Side-chain replacements in a minibinder against a thioredoxin-like fold

The target is a thioredoxin-like fold from Negativicutes.

Target sequence: MKPLTLEICEGTSCHLLGSQDLLEAVAALPPDQRERIELREVSCLKSCHQGPSVRINGTVLPDMTPGRLVAVIHDYLSER

Starting binder sequence: PSKREEMIELFDESIMILKLLAKSGLSKKEIKKIVDRIYKILEKMMEELEDEDDKHMAEHIFNFIKMKAKKVLENN

Here is the predicted structure of the unmutated complex.
């Protein structure tokens, strides 16, 4: 079982706000991090105000950017 | 704000700039000059990081930025 479940909103509103950049950022992660992530694309998280939302292990994080997402994933996986 | 937060903001701004360059109508040469300047700024900020975990995170985001910039230049 993977330690991180990451749900990225793929709804039309989130797509217009840039959710594809989030998906690309996850895909570009090093394999040792990427293999520890269960990635799910979902239709709506109802939190897309100024940027796309993600949900990490049940917690919704709004207004995500590629930099913020990589930082949160890194912190959660804390391999050090 | 911490240096880590400044770095994250700078990376995200760089991604936004690359998206604007893709739509700009600028020549490949003009885009390359801007991309090279972005690289210098990001590399300088990364040199200022002291935390090893932050350095690893920054390398991963920078590689992502380089991939996006290469796509912009190829698609001119």
């Amino acid at each position: 079982m993977k330690p991180l479940t990451l749900e990225i909103c793929e709804g039309t509103s989130c797509h217009l706000l840039g959710s594809q950049d989030l998906l690309e950022a996850v895909a570009a992660l090093p394999p040792d991090q990427r293999e520890r992530i269960e990635l799910r694309e979902v239709s709506c998280l109802k939190s897309c105000h100024q940027g796309p939302s993600v949900r990490i292990n049940g917690t919704v994080l709004p207004d995500m950017t590629p930099g913020r997402l990589v930082a949160v994933i890194h912190d959660y996986l804390s391999e050090r | 704000p911490s240096k880590r937060e400044e770095m994250i903001e700078l990376f995200d701004e760089s991604i936004m700039i690359l998206k604007l360059l893709a739509k700009s109508g600028l020549s490949k040469k003009e885009i390359k000059k801007i991309v090279d300047r972005i690289y210098k700024i990001l590399e300088k900020m990364m040199e200022e990081l002291e935390d090893e975990d932050d350095k690893h995170m920054a390398e991963h985001i920078f590689n992502f930025i380089k991939m996006k910039a290469k796509k912009v230049l190829e698609n001119n």

All structures and binding changes described here are computed by a model, not measured.

The first variant changes arginine 4 to methionine, lysine 19 to tyrosine and aspartate 53 to tryptophan, and its predicted grip on the target is far looser than that of the starting binder, our initial template. In the template's first helix, Arg4 forms a salt bridge with target Asp75, and Lys19 with target Asp21. In the third helix, Asp53 pairs with target Arg80. Each replacement removes a paired charge, which may explain the loss, but the variant cannot be placed reliably and the effects cannot be separated.

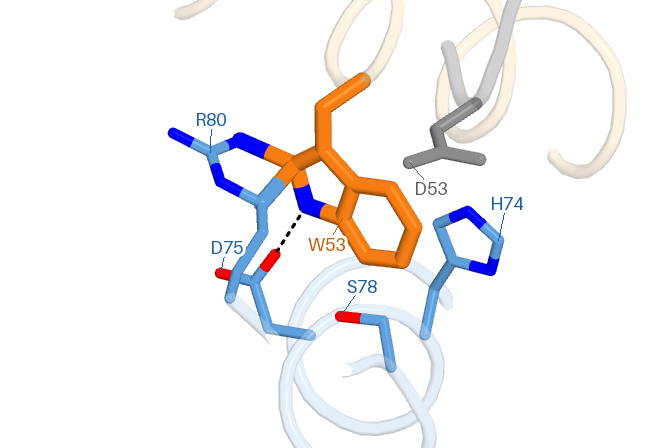
Aspartate 53 to tryptophan, with the old side chain in gray, the new one in orange and target His74, Asp75, Ser78 and Arg80 in blue. The close-ups each come from a single predicted structure, whose polar contacts are dashed; the text goes by what most predictions agree on, which may be fewer bonds.

The variant changing aspartate 12 to histidine, phenylalanine 64 to tyrosine and lysine 68 to leucine looks, in the model, like a far worse binder than the template. In the template, Asp12 of the first helix hydrogen-bonds to target Thr65 and the backbone of Gly67. On the third helix, Phe64 rests against target Glu24, Ala25 and Ala28, while Lys68 pairs with target Asp21 and Glu24. Any of these interactions could suffer, and the new binding geometry is uncertain.

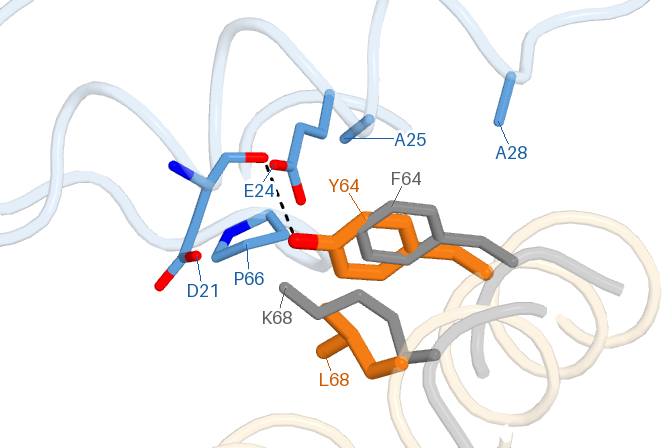
Phenylalanine 64 to tyrosine and lysine 68 to leucine, near target Asp21, Glu24, Ala25 and Ala28.

Introduced into the binder alone, arginine 4 to glutamate gives a predicted affinity that is compromised. Besides pairing with target Asp75, Arg4 hydrogen-bonds to the backbone of target Ala71. No dependable structure emerges, but glutamate cannot donate that bond and would bring a negative charge near the target's aspartate.

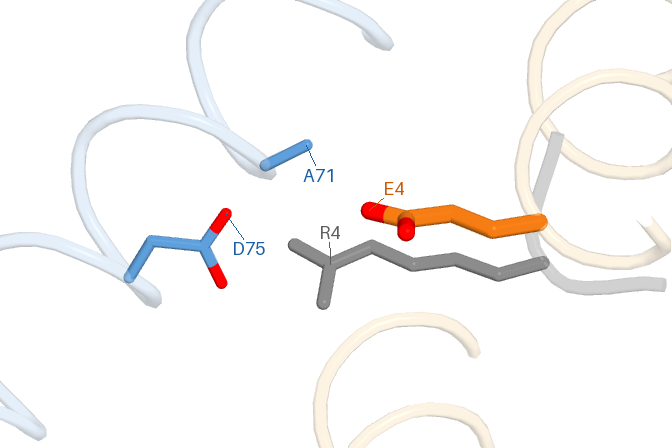
Arginine 4 to glutamate, near target Ala71 and Asp75.

As a result of changing arginine 4 to valine, isoleucine 8 to arginine and phenylalanine 64 to tyrosine, much predicted affinity is lost. The template's Ile8, on the first helix, lies against target Gly67, Arg68 and Ala71. An arginine there might be repelled by target Arg68, and valine cannot keep the salt bridge of Arg4. With no trustworthy placement of the variant, these remain inferences, and the tyrosine's part is unknown.

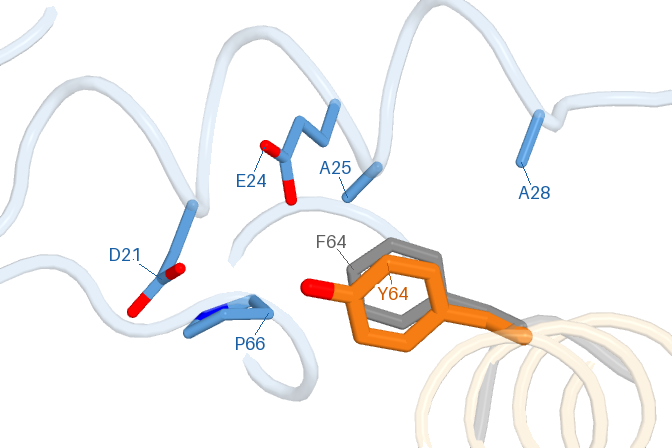
Phenylalanine 64 to tyrosine, overlaid on the template's pose near target Glu24, Ala25, Ala28 and Pro66.

With arginine 4 changed to glycine, the variant's modelled grip is looser than before. Its position on the target is unresolved, but glycine has no side chain to reach target Ala71 or Asp75. Since removing the side chain hurts, as does reversing its charge, the arginine's own interactions probably matter.

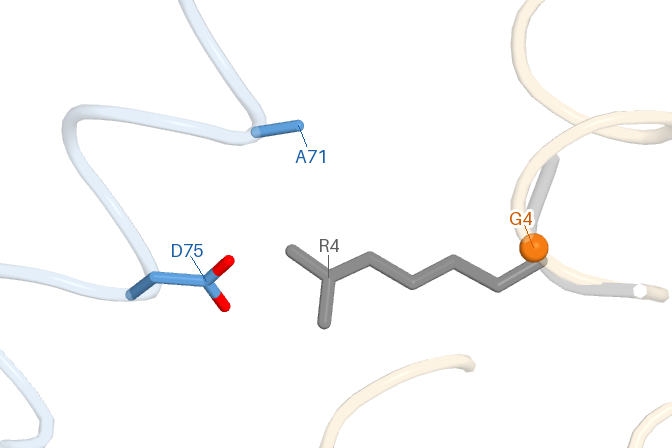
Arginine 4 to glycine, near target Ala71 and Asp75.

The histidine 60 to isoleucine variant looks like a better binder than the template in the prediction. On the third helix, His60 touches Pro30 in a target loop, whereas Ile60 reaches both Pro30 and target Val70. Nearby, binder Phe64 gains contact with target Pro66, and binder Met67 with target Ala28. A branched hydrocarbon probably suits this nonpolar patch better than a polar ring does. This variant becomes the template.

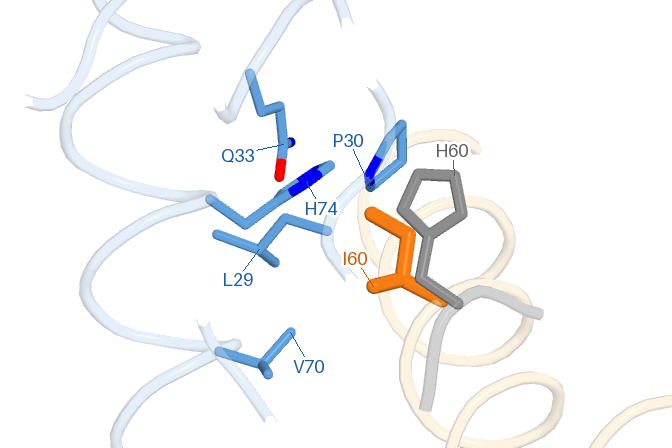
Histidine 60 to isoleucine, near target Leu29, Pro30 and Val70.

Introduced into this template, isoleucine 8 to tryptophan gives a computed affinity that is severely compromised. Ile8 sits against the target helix where Gly67 and Ala71 allow a close approach. The large indole ring may hold the helices apart, although the model offers no reliable complex to confirm this.

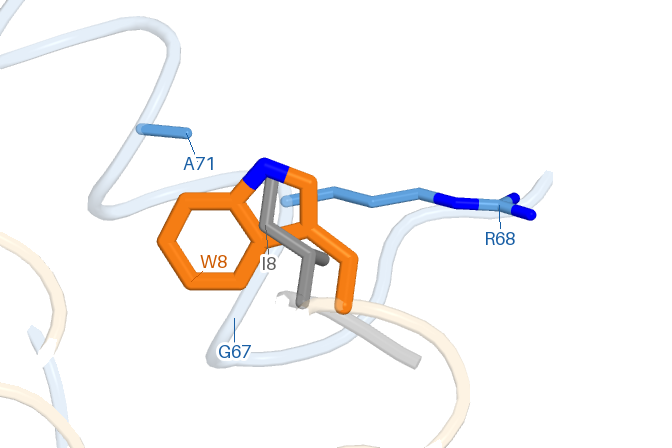
Isoleucine 8 to tryptophan, near target Gly67, Arg68 and Ala71.

As a result of changing aspartate 12 to isoleucine, lysine 19 to leucine and histidine 56 to leucine, predicted affinity falls steeply. Hydrocarbon side chains can reproduce neither the hydrogen bonds from Asp12 to target Thr65 and Gly67 nor the salt bridge from Lys19 to target Asp21. The contact between His56, on the third helix, and target His74 may also change. The variant's contacts are uncertain, and no single replacement can be blamed.

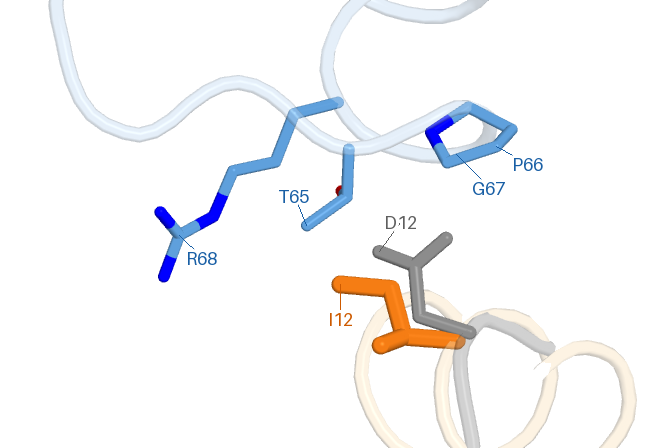
Aspartate 12 to isoleucine, overlaid on the template's pose near target Thr65, Pro66 and Gly67.

The isoleucine 8 to threonine variant's predicted grip is looser than the template's. Thr8 still meets target Gly67 and Arg68 but no longer reaches Ala71. Packing is also lost between binder Lys19 and target Asp21, and between binder Met67 and target Ala28. Taken with the tryptophan result, this suggests that position 8 needs a nonpolar side chain of medium size.

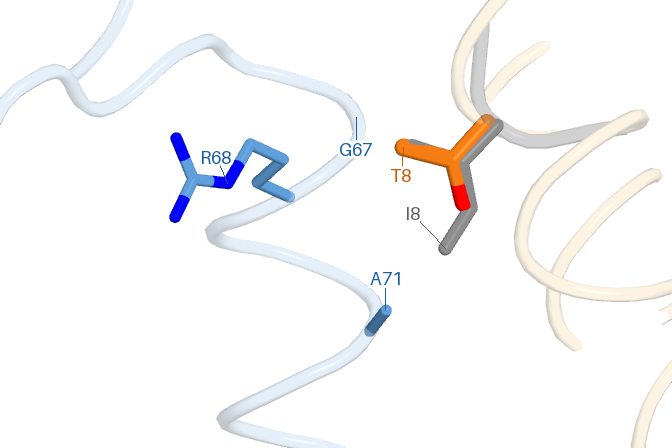
Isoleucine 8 to threonine, near target Gly67, Arg68 and Ala71.

The lysine 68 to tyrosine variant looks, as modelled, like neither a better nor a worse binder than the template. The salt bridges to target Asp21 and Glu24 give way to a glancing contact with the same residues. Such charge pairs may contribute little overall when water competes for them. The template keeps Lys68.

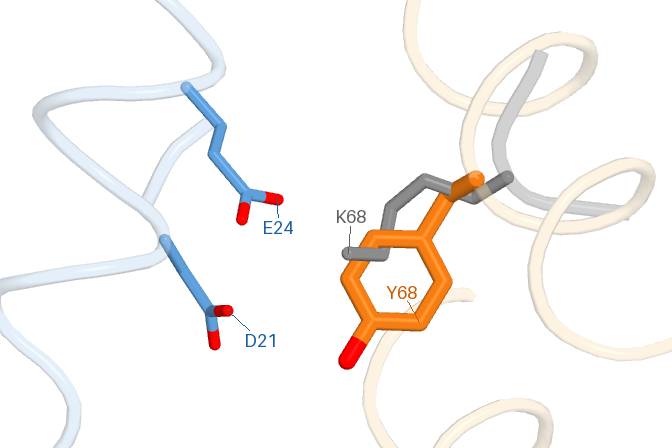
Lysine 68 to tyrosine, near target Asp21 and Glu24.

Introduced into the third helix, isoleucine 61 to valine gives a predicted affinity that is conserved. Both side chains lean on target Val70, so the extra carbon of isoleucine seems dispensable. Target His74 gains packing from binder Asp53 and a hydrogen bond from binder His56, without evident benefit. Valine is not carried forward.

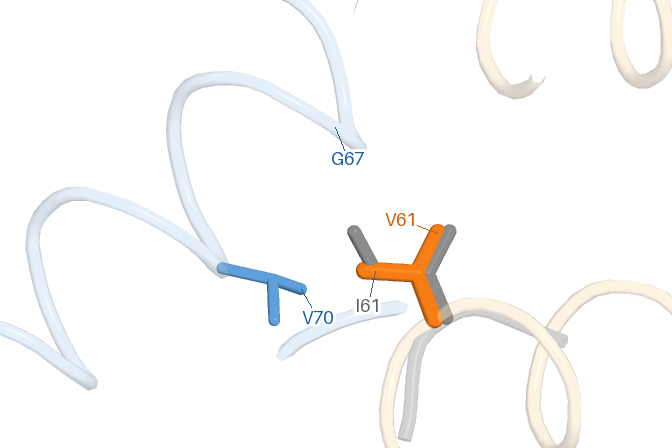
Isoleucine 61 to valine, near target Gly67 and Val70.

As a result of changing isoleucine 61 to asparagine, predicted affinity is gained. Asn61 stays against target Val70 and adds a hydrogen bond to the backbone of target Gly67. At target His74, binder Asp53 trades a backbone hydrogen bond for packing, and binder His56 gains a hydrogen bond. Those same gains accompany valine without improvement, so the bond to Gly67 is the likelier cause. The template now carries Ile60 and Asn61.

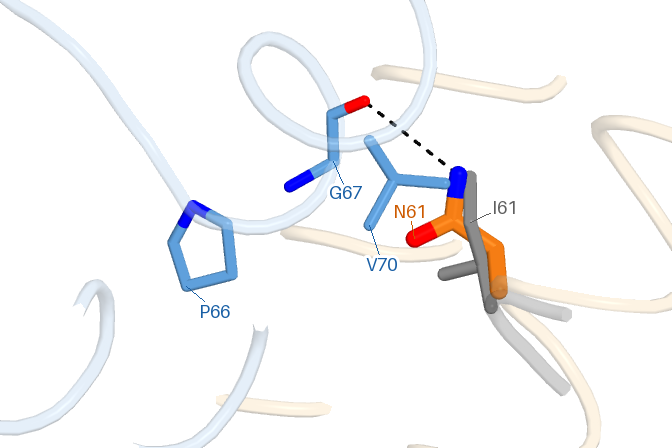
Isoleucine 61 to asparagine, near target Pro66, Gly67 and Val70.

With lysine 19 changed to histidine, the computed grip is looser than before. His19 touches target Asp21 and hydrogen-bonds to it, but the lysine's salt bridge is gone. Histidine is mostly uncharged at neutral pH, so the result suggests that a positive charge matters here.

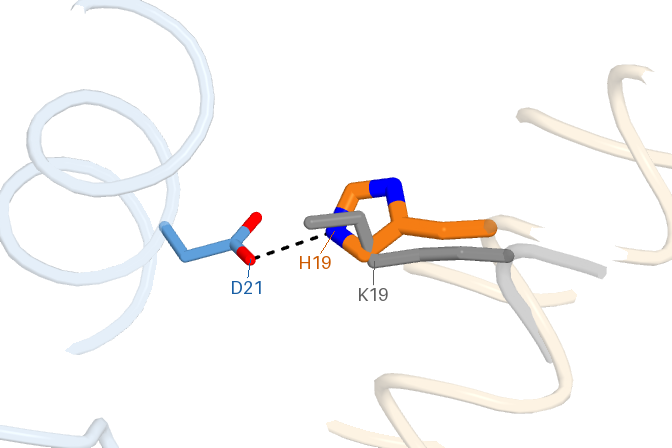
Lysine 19 to histidine, near target Asp21.

The aspartate 53 to serine variant looks about equal to the template in predicted binding. Asp53 lies against target His74, whereas the smaller serine only grazes target His74 and Ser78. This side chain apparently contributes little, and the template is unchanged.

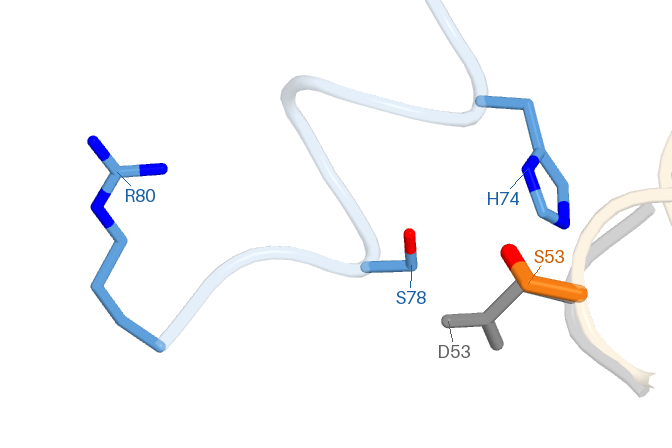
Aspartate 53 to serine, near target His74, Ser78 and Arg80.

Introduced together, isoleucine 15 to valine, aspartate 51 to serine and aspartate 53 to serine give a predicted affinity that is improved. On the first helix, Ile15 contacts target Pro66, while Val15 merely brushes target Asp21. Binder position 51, in a loop, has no lasting contact before or after, and Ser53 only skims target His74. These contacts do not explain the gain. Since Ser53 alone is neutral, the benefit presumably involves the other replacements or the combination. All three enter the template.

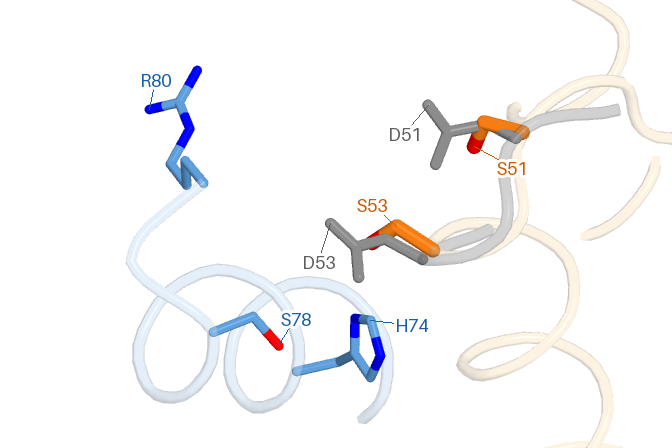
Aspartate 53 to serine and aspartate 51 to serine, shown with target His74, Ser78 and Arg80.

With aspartate 12 changed to lysine, histidine 56 to tyrosine and phenylalanine 64 to methionine, the expected grip is far looser than before. In the template, Asp12 hydrogen-bonds to target Thr65 and Gly67, His56 bonds to target His74, and Phe64 covers target Glu24, Ala25 and Pro66. The model settles on no clear arrangement for the variant. Target Gly67 lies at the start of a helix, where backbone amides generally favor an acceptor such as aspartate, so lysine is a plausible but unproven cause.

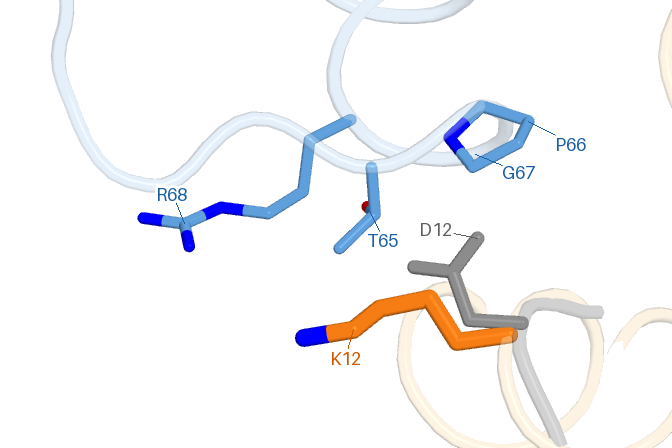
Aspartate 12 to lysine, overlaid on the template's pose near target Thr65, Gly67 and Arg68.

The variant changing histidine 56 to serine, phenylalanine 64 to leucine and lysine 68 to alanine looks like a worse binder than the template in the model. Ser56 preserves the hydrogen bond and packing with target His74. Leu64 meets target Ala25 and Ala28 but misses Glu24 and Pro66, and Ala68 gives up the salt bridges to target Asp21 and Glu24. Binder Lys19 also loses packing against target Asp21. Because position 68 tolerates tyrosine, suspicion falls on the missing ring at 64, though no variant isolates it.

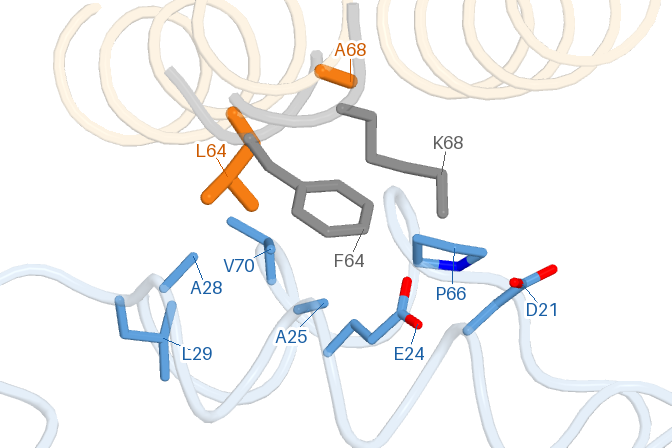
Phenylalanine 64 to leucine and lysine 68 to alanine, near target Asp21, Glu24, Ala25, Ala28 and Pro66.

As a result of changing aspartate 12 to valine, serine 53 to asparagine and isoleucine 60 to phenylalanine, a great deal of computed affinity is lost. Valine cannot make the aspartate's hydrogen bonds, and phenylalanine may be too bulky where Ile60 meets target Pro30 and Val70. Ser53 has little contact to lose. The predicted complex is too uncertain to distinguish these effects.

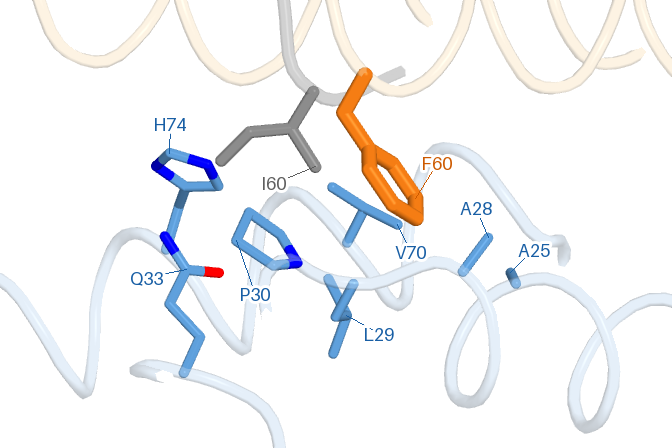
Isoleucine 60 to phenylalanine, near target Leu29, Pro30, Val70 and His74.

The best design overall carries isoleucine 15 to valine, aspartate 51 to serine, aspartate 53 to serine, histidine 60 to isoleucine and isoleucine 61 to asparagine. It is predicted to bind far better than the starting binder, and its interface is modelled with confidence.

Final binder sequence: PSKREEMIELFDESVMILKLLAKSGLSKKEIKKIVDRIYKILEKMMEELESESDKHMAEINFNFIKMKAKKVLENN

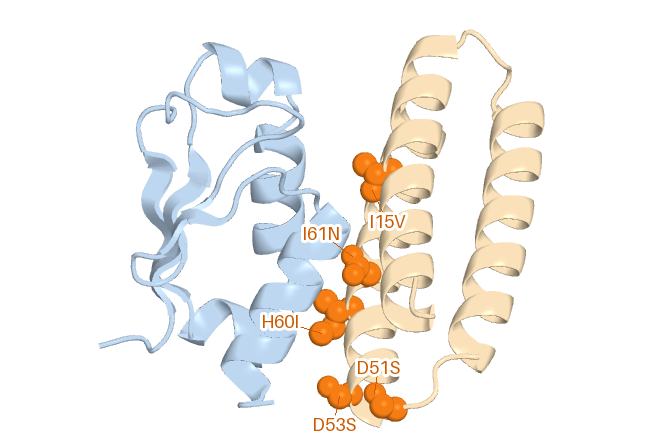
The final complex, with the target in pale blue, the binder in pale orange and side chains that differ from the start as orange spheres.

For this target, the predictions favor a binder whose first helix offers Arg4 to target Asp75, Lys19 to target Asp21, and a medium-sized nonpolar residue, Ile8, to target Gly67, Arg68 and Ala71. Single replacements support each of these choices. Asp12, hydrogen-bonded to target Thr65 and Gly67, also appears important, although it is only ever replaced alongside other residues.

On the third helix, the predictions favor an aliphatic Ile60 against target Pro30 and Val70, and a polar Asn61 that reaches the backbone of target Gly67. Phe64 against target Glu24, Ala25 and Pro66 has less direct support. Binder His56 and Met57 at target His74, and binder Met67 at target Ala28, add contacts whose individual worth is untested. Binder position 53 tolerates serine and position 68 tyrosine, while Val15, Ser51 and Ser53 are favored as a set. The predictions argue against removing the positive charge at binder positions 4 or 19, against a very bulky or a small polar residue at 8, and, more tentatively, against giving up Asp12 or Phe64.